Mutating a nanobody against a DUF3088 protein

The target was a DUF3088 domain-containing protein from Pseudomonadota.

Target sequence: MLFLLPPGFVDQGRREFCPECAEIWGFLHYFPAIKESLDIRYEALAHPRAGLVSLLGEGKWNCPTLVLSEGAPADEAAIKTANGRRYLGSARDIARYFASLYGTPFPRGS

Starting nanobody, numbered sequentially along its chain: EVQLVESGGGLVQAGGSLRLSCVASGISLRYRLLAWYRQPPGNERDWVATIFLTHPRYADSVKGRFTVSRDNAKNTLYLQMNSLEPEDTATYYCWDDKYDIWGQGTLVTVSS

Predicted starting complex, target first:
């Protein structure tokens, strides 16, 4: 389950976007089969982020975050655990995991 | 509405082969991360294999003996199991990552 901020939001009167979420969207544009394979959810800018809190427990959770399914492989060093759930909390870590799992190219410099 | 149904399990002698099938309804398997799991009697569910498009991955315990594949025209995921051992005895499940949905399972019993 992939959690993103919406493509554009208002923060203190300014229109903004999440640069890391945009990086993931660029990746999904390169590899649209992966986009079709994912359950993509949007969180609000403000905390608490209810979808992430329901899975990972109380906290200020980043977007993008990939919450791994129960059976996902656990051999990636960047994988973290909260509330009994495995997750990846950065665009680069998510892209590396996708390379391992889906057979996509690795992000350059990883 | 989305259902995964496994079949092809049964009793087989050690060294034998079986082919499991998982037929999907309510979804197309074409762009899905799919997996096979197994639950030995009295034990936790273990990962066996994953496939996305033409990219398979296997647990070390089954590499070289098991092959995961799919037929998009039949909307079916397969597990070819060769050189079966008594330790392969389990209920086998197919799984869809996107919806985190499991089939009902098919029992494989490998006798020594």
């Amino acid at each position: 389950m992939l959690f993103l901020l919406p493509p554009g939001f208002v923060d203190q009167g300014r229109r903004e976007f999440c640069p890391e979420c945009a990086e993931i969207w660029g990746f999904l544009h390169y590899f649209p089969a992966i986009k079709e394979s994912l359950d993509i959810r949007y969180e609000a800018l403000a905390h608490p982020r209810a979808g992430l809190v329901s899975l990972l427990g109380e906290g200020k959770w980043n977007c993008p975050t990939l919450v791994l399914s129960e059976g996902a492989p656990a051999d990636e060093a960047a994988i973290k655990t909260a509330n009994g759930r495995r997750y990846l909390g950065s665009a680069r870590d998510i892209a590396r995991y996708f390379a391992s799992l889906y057979g996509t190219p690795f992000p350059r410099g990883s | 509405e989305v259902q995964l149904v496994e079949s092809g399990g049964g009793l087989v002698q050690a060294g034998g082969s079986l082919r499991l099938s998982c037929v999907a309804s309510g979804i197309s398997l074409r762009y899905r991360l799919l997996a096979w799991y197994r639950q030995p009697p009295g034990n936790e569910r273990d990962w066996v294999a994953t496939i996305f498009l033409t990219h398979p991955r296997y647990a070390d315990s089954v590499k070289g003996r098991f092959t995961v594949s799919r037929d998009n025209a039949k909307n079916t995921l397969y597990l070819q199991m060769n050189s079966l051992e008594p330790e392969d005895t389990a209920t086998y499940y197919c799984w869809d990552d996107k919806y985190d949905i499991w089939g009902q399972g098919t029992l494989v019993t490998v006798s020594s």

All structures and changes in binding described here were predicted by computer, and none was measured.

The first step put phenylalanine in place of Leu53 in the nanobody's CDR2 loop, and the predicted effect was negative. Leucine had only grazed target Ala33, and the mutant could not be placed reliably on the target, so the contacts left the loss unexplained. The starting design remained the parent, the best design so far and the basis for further mutation.

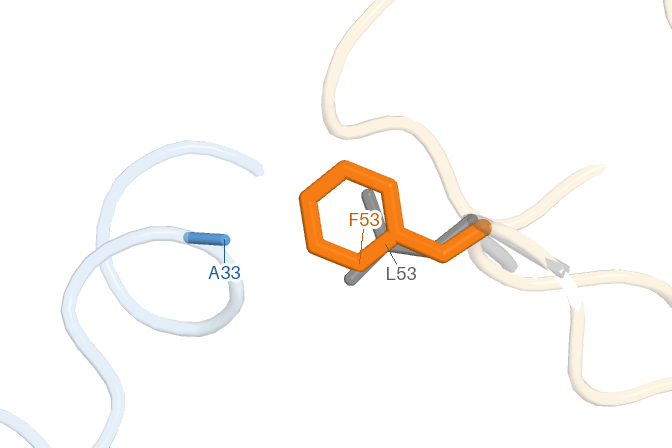
Phenylalanine (orange) in place of Leu53 (gray), with target Ala33 in blue. These views use one predicted model apiece and draw its polar contacts as dashes; the discussion ignores those that don't recur across predictions.

With methionine in place of Phe52, also in CDR2, the modelled interface deteriorated. The phenyl ring had rested against target Ala33, Ile34, Ser37 and Tyr102, a largely nonpolar helical patch. Methionine gave no dependable binding geometry, perhaps because a flexible chain covered this patch less well than a flat ring.

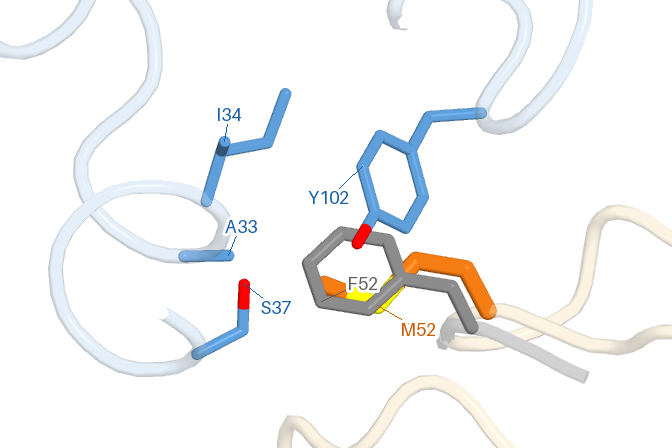
Methionine in place of Phe52, with target Ala33, Ile34, Ser37 and Tyr102.

Phenylalanine in place of Tyr31, in CDR1, had an essentially neutral predicted effect. Both rings lay against target Ala33 and Glu36, suggesting that the tyrosine hydroxyl contributed little. The parent was retained.

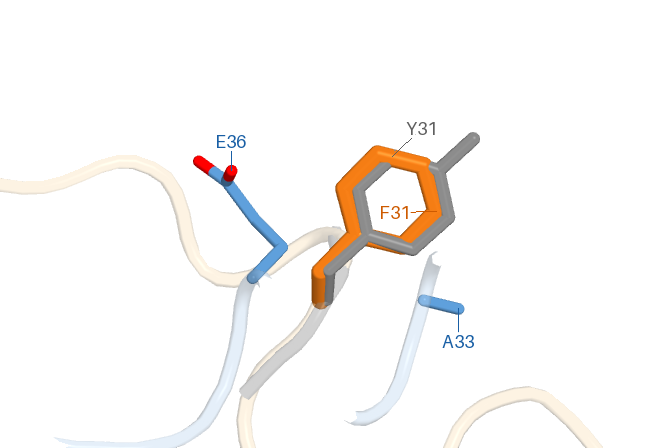
Phenylalanine in place of Tyr31, beside target Ala33 and Glu36.

The next step combined leucine in place of Phe52 with aspartate in place of Lys98 in CDR3, and the modelled interface deteriorated sharply. Lysine had donated a hydrogen bond to the backbone of target Glu36 and leaned on Ser37 and Leu38. A short, negative aspartate would be a poor substitute, but with two mutations and no trustworthy model of the complex, the blame could not be divided.

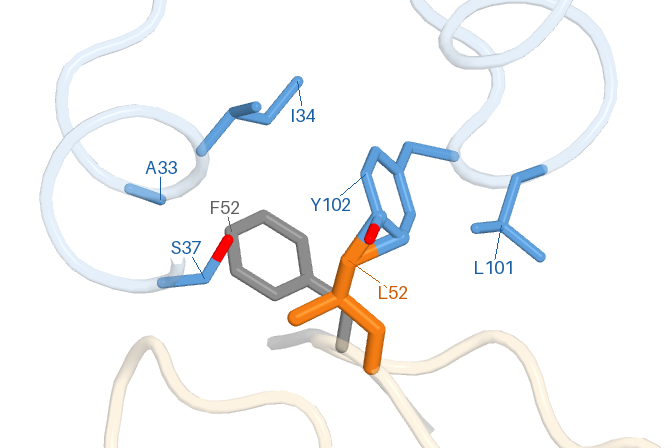
Leucine in place of Phe52, with target Ala33, Ile34, Ser37, Leu101 and Tyr102.

Aspartate in place of Tyr31, together with glutamate in place of Thr50 in CDR2, had a strongly negative predicted effect. Tyrosine had covered target Ala33 and Glu36, while threonine had just reached Leu101. The mutant's position was uncertain. One new carboxylate may have been repelled by target Glu36, or the other may have been costly to bury beside a leucine.

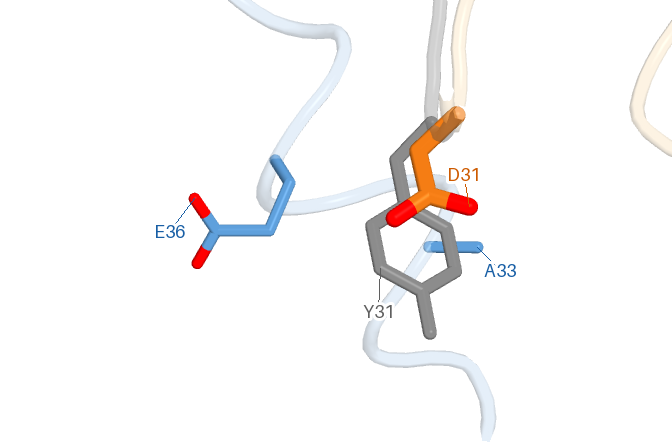
Aspartate in place of Tyr31, beside target Ala33 and Glu36.

Leucine in place of Phe52 was then tried alone, and the modelled interface deteriorated severely. No reliable arrangement replaced the ring's packing on the helical patch, so hydrophobicity alone seemed insufficient there. This mutation could also have accounted for the earlier loss in combination with Asp98.

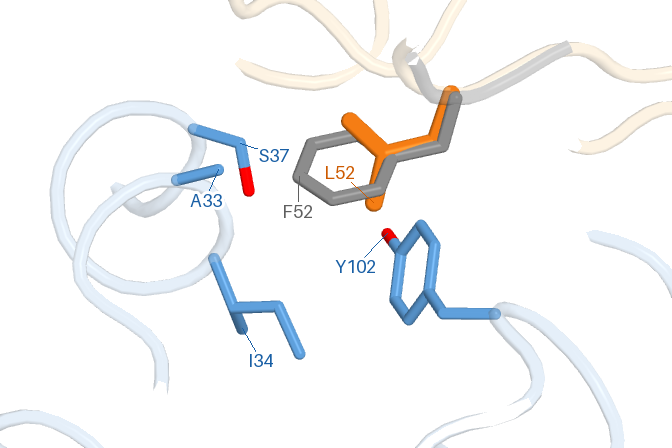
Leucine in place of Phe52, among target Ala33, Ile34, Ser37 and Tyr102.

For lysine in place of Arg32 in CDR1 and leucine in place of Asp100 in CDR3, the predicted effect was strongly negative. Arginine had made only glancing contact with target Ser37, and aspartate had sat near the like charge of target Glu70. Removing that repulsion might have been expected to help, so the old contacts did not explain the result, and the new ones could not be established.

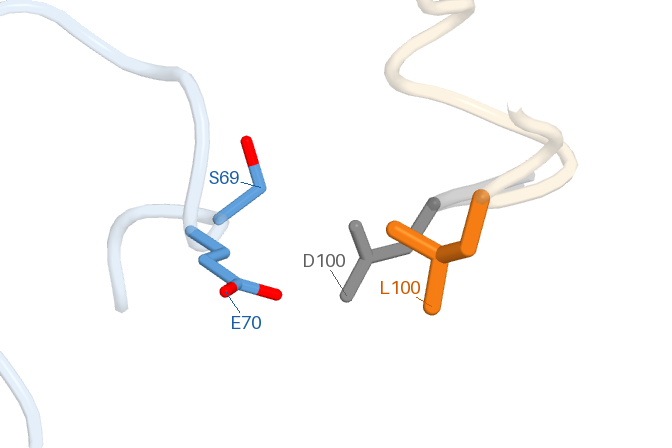
Leucine in place of Asp100, near target Ser69 and Glu70.

With tyrosine in place of Thr50 and phenylalanine in place of Trp95 in CDR3, the modelled interface improved. The longer Tyr50 packed against target Pro73 and Leu101 and hydrogen-bonded to the Leu101 backbone. Phe95 kept tryptophan's contact with target Ser69 and added Gly71.

Elsewhere, the binder's framework Trp102 gained packing and a hydrogen bond with target Glu70. Binder His55 lost touch with target Tyr102 and Gly103, and binder Asp97 lost its backbone hydrogen bond to target Ser69. The gains apparently outweighed the losses, although neither mutation could be credited alone. The double mutant became the parent.

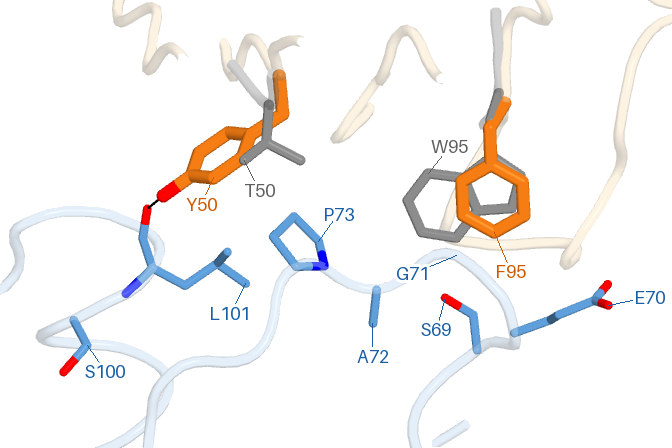
Tyrosine in place of Thr50 and phenylalanine in place of Trp95, with target Ser69 to Pro73, Ser100 and Leu101.

On this parent, isoleucine in place of Leu53 and leucine in place of Phe95 had a large negative predicted effect. Leu53 had been resting on target Ala33, and Phe95 on Ser69 and Gly71. No convincing complex emerged. Both replacements were nonpolar, which pointed to shape, whether the altered branching or the missing ring.

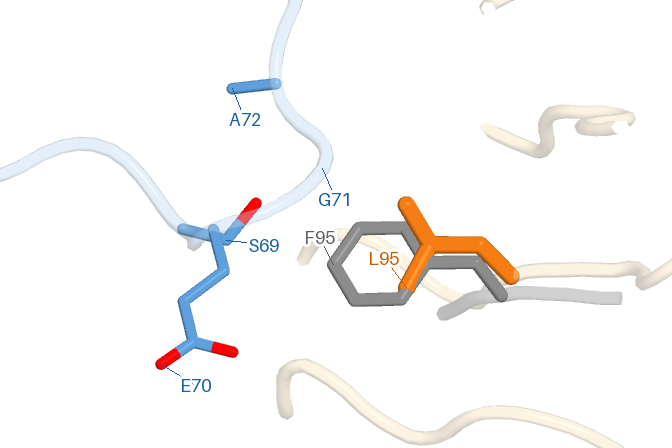
Leucine in place of Phe95, beside target Ser69 to Ala72.

Isoleucine in place of Leu33 in CDR1 was paired with tryptophan in place of Tyr50, and the modelled interface deteriorated greatly. Leu33 had made nonpolar contact with target Leu101 and Tyr102, adjoining the surface covered by Tyr50. The mutant had no well-defined placement. Tryptophan's bulk and lack of a hydroxyl, or isoleucine's branch near the backbone, may have spoiled the fit around target Leu101.

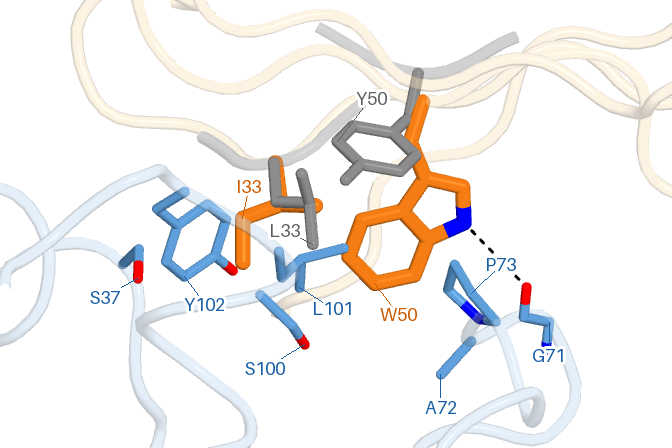
Isoleucine in place of Leu33 and tryptophan in place of Tyr50, with target residues including Pro73, Leu101 and Tyr102.

Histidine in place of Lys98 gave a strongly negative predicted effect. In the parent, lysine ran along target Ser37, Leu38 and Asp39 and hydrogen-bonded to the Glu36 backbone. Histidine's contacts could not be assigned, but this shorter, mostly uncharged side chain probably lacked the reach and charge suited to an acidic stretch.

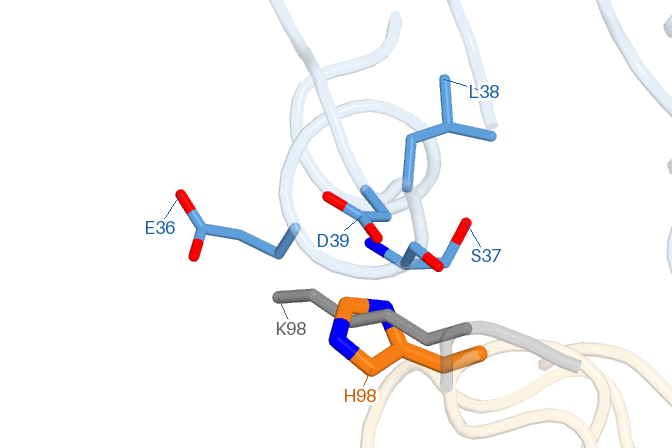
Histidine in place of Lys98, beside target Glu36 to Asp39.

Leucine in place of Tyr31 left the modelled interface about the same. It touched target Ala33 and Glu36 as tyrosine had, suggesting that this position needed some nonpolar surface but no aromatic ring. The parent kept its tyrosine.

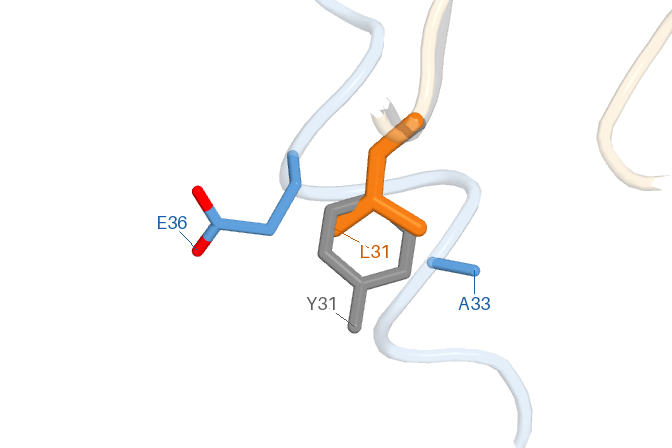
Leucine in place of Tyr31, with target Ala33 and Glu36.

When tyrosine was put in place of Phe52, the modelled interface deteriorated steeply. The ring's contacts with target Ala33, Ile34, Ser37 and Tyr102 could no longer be modelled with confidence. The only addition was a hydroxyl at the ring tip, which may have been crowded or buried without a partner.

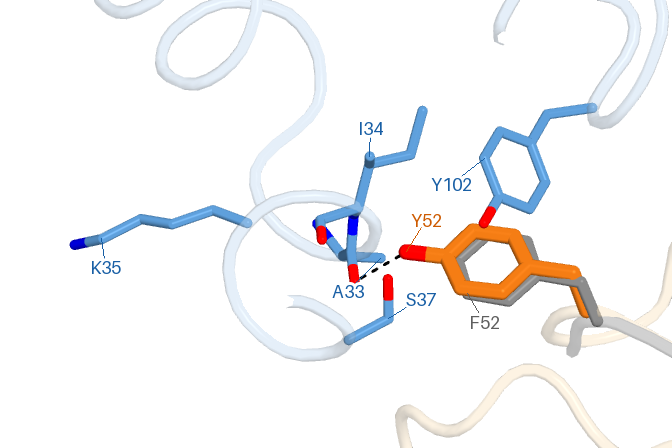
Tyrosine in place of Phe52, with target Ala33, Ile34, Lys35, Ser37 and Tyr102.

Tryptophan in place of Phe52, with lysine in place of Tyr99 in CDR3, had a strongly positive predicted effect. Trp52 met the same target residues as phenylalanine, whereas position 99 made no consistent contact before or after. Fuller coverage of the helical patch by the broad indole was a plausible cause, but an indirect contribution from Lys99 could not be excluded. Both mutations passed into the parent.

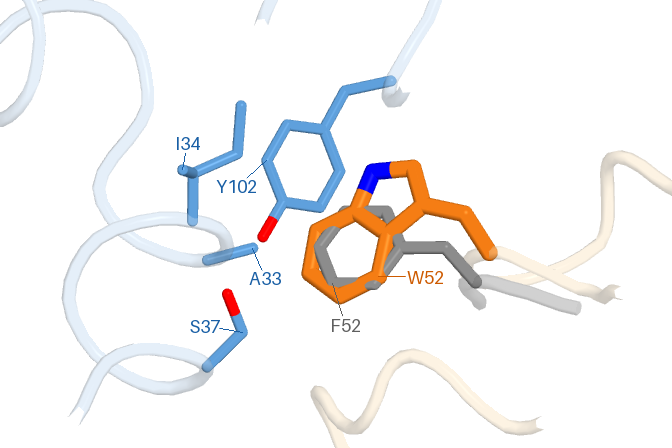
Tryptophan in place of Phe52, with target Ala33, Ile34, Ser37 and Tyr102.

The following step put tyrosine in place of Leu33 and phenylalanine in place of Asp97 in CDR3, and the modelled interface deteriorated sharply. Leucine had nestled against target Pro73, Leu101 and Tyr102, and aspartate had hydrogen-bonded to target Ser69. The mutant's orientation was unresolved. Either ring may have been too bulky, and a phenylalanine side chain could not supply that hydrogen bond.

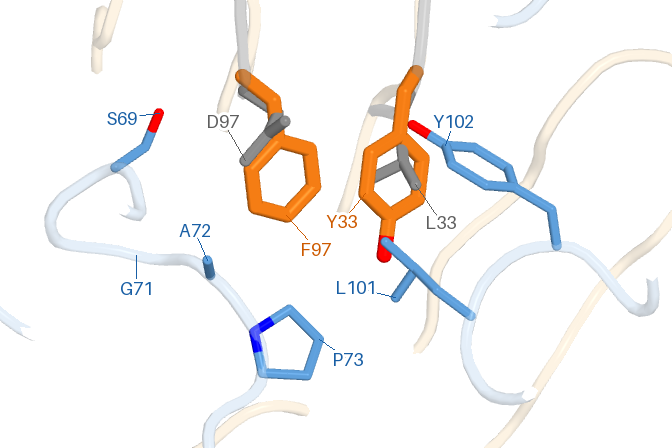
Tyrosine in place of Leu33 and phenylalanine in place of Asp97, with target residues including Ser69, Pro73, Leu101 and Tyr102.

With asparagine in place of Asp97, the predicted effect was positive. Both residues hydrogen-bonded to target Ser69, so the contacts alone did not explain the gain. A neutral amide may have been easier to bury, or better tolerated by a target loop bearing Glu70. This variant became the parent.

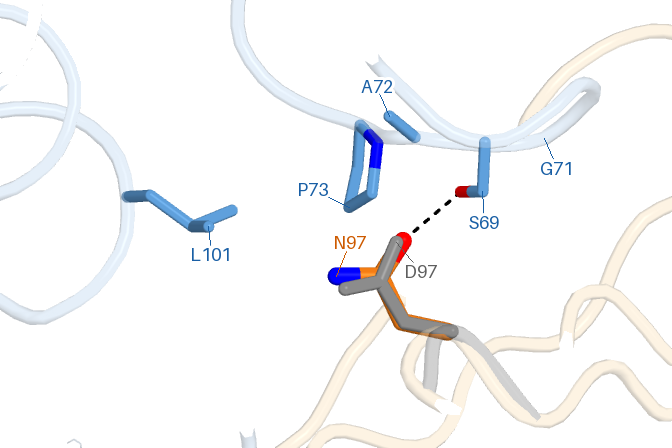
Asparagine in place of Asp97, with target Ser69, Gly71, Ala72, Pro73 and Leu101.

Arginine in place of Asn97 and histidine in place of Lys98 together had a large negative predicted effect. The original side chains had hydrogen-bonded to target Ser69 and the Glu36 backbone, respectively, and no credible complex was obtained without them. Since His98 alone had already been very damaging, the step revealed little about arginine.

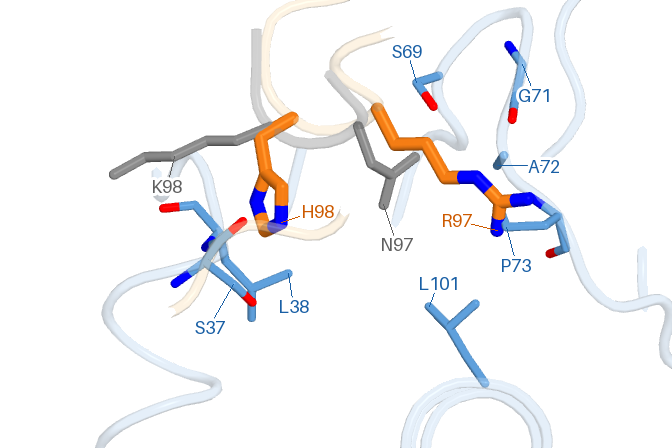
Arginine in place of Asn97 and histidine in place of Lys98, laid onto the parent's pose, with target residues including Ser37, Leu38 and Ser69.

With tyrosine in place of Lys98, the modelled interface deteriorated greatly. Tyrosine still lay along target Ser37, Leu38 and Asp39 but made no hydrogen bond to the Glu36 backbone. The binder also lost the packing of Phe95 on target Ser69, the salt bridge from Asp100 to target Arg85 and the hydrogen bond from Trp102 to target Glu70. Packing alone apparently could not replace lysine's charged amino group, and the parent was retained.

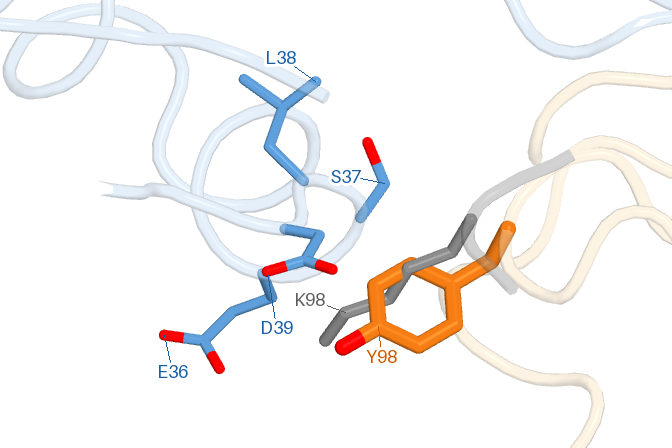
Tyrosine in place of Lys98, beside target Glu36 to Asp39.

The best design overall carried Tyr50, Trp52, Phe95, Asn97 and Lys99. Its interface was modelled with confidence and was greatly improved over the starting one.

Final nanobody sequence: EVQLVESGGGLVQAGGSLRLSCVASGISLRYRLLAWYRQPPGNERDWVAYIWLTHPRYADSVKGRFTVSRDNAKNTLYLQMNSLEPEDTATYYCFDNKKDIWGQGTLVTVSS

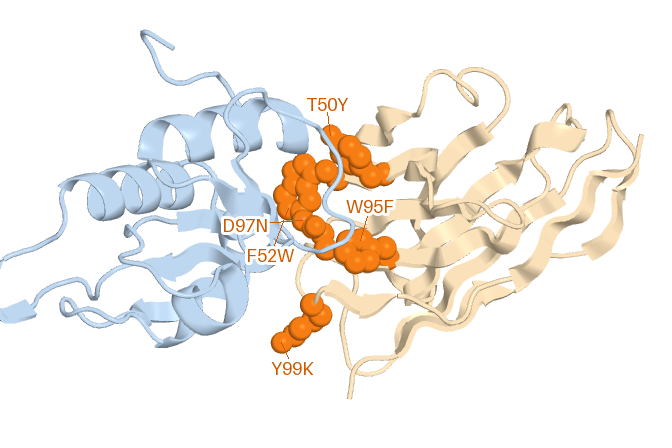
The final complex, with the target pale blue, the binder pale orange and the side chains that differ from the start as orange spheres.

Against this target, the predictions favored a broad aromatic side chain at binder position 52, covering target Ala33, Ile34, Ser37 and Tyr102. Tryptophan, introduced alongside Lys99, did best, while methionine, leucine and tyrosine all fell below phenylalanine. They also favored lysine at 98, reaching the target's Glu36 backbone, over histidine or tyrosine. Position 31 was more tolerant, accepting tyrosine, phenylalanine or leucine.

Around target Pro73 and Leu101, the favored binder residues were a compact nonpolar Leu33 and a Tyr50 that both packed and hydrogen-bonded to backbone. Along the target loop from Ser69 to Gly71, they were an aromatic Phe95, introduced with Tyr50, and a neutral, hydrogen-bonding Asn97, supported by Asp100 and framework Tyr37 and Trp102. The predictions argued against phenylalanine at 53. Less certainly, because these mutations came only in pairs, they also argued against acidic residues at 31 and 50, tryptophan at 50, leucine at 95 or 100, bulky residues at 97, and isoleucine or tyrosine at 33.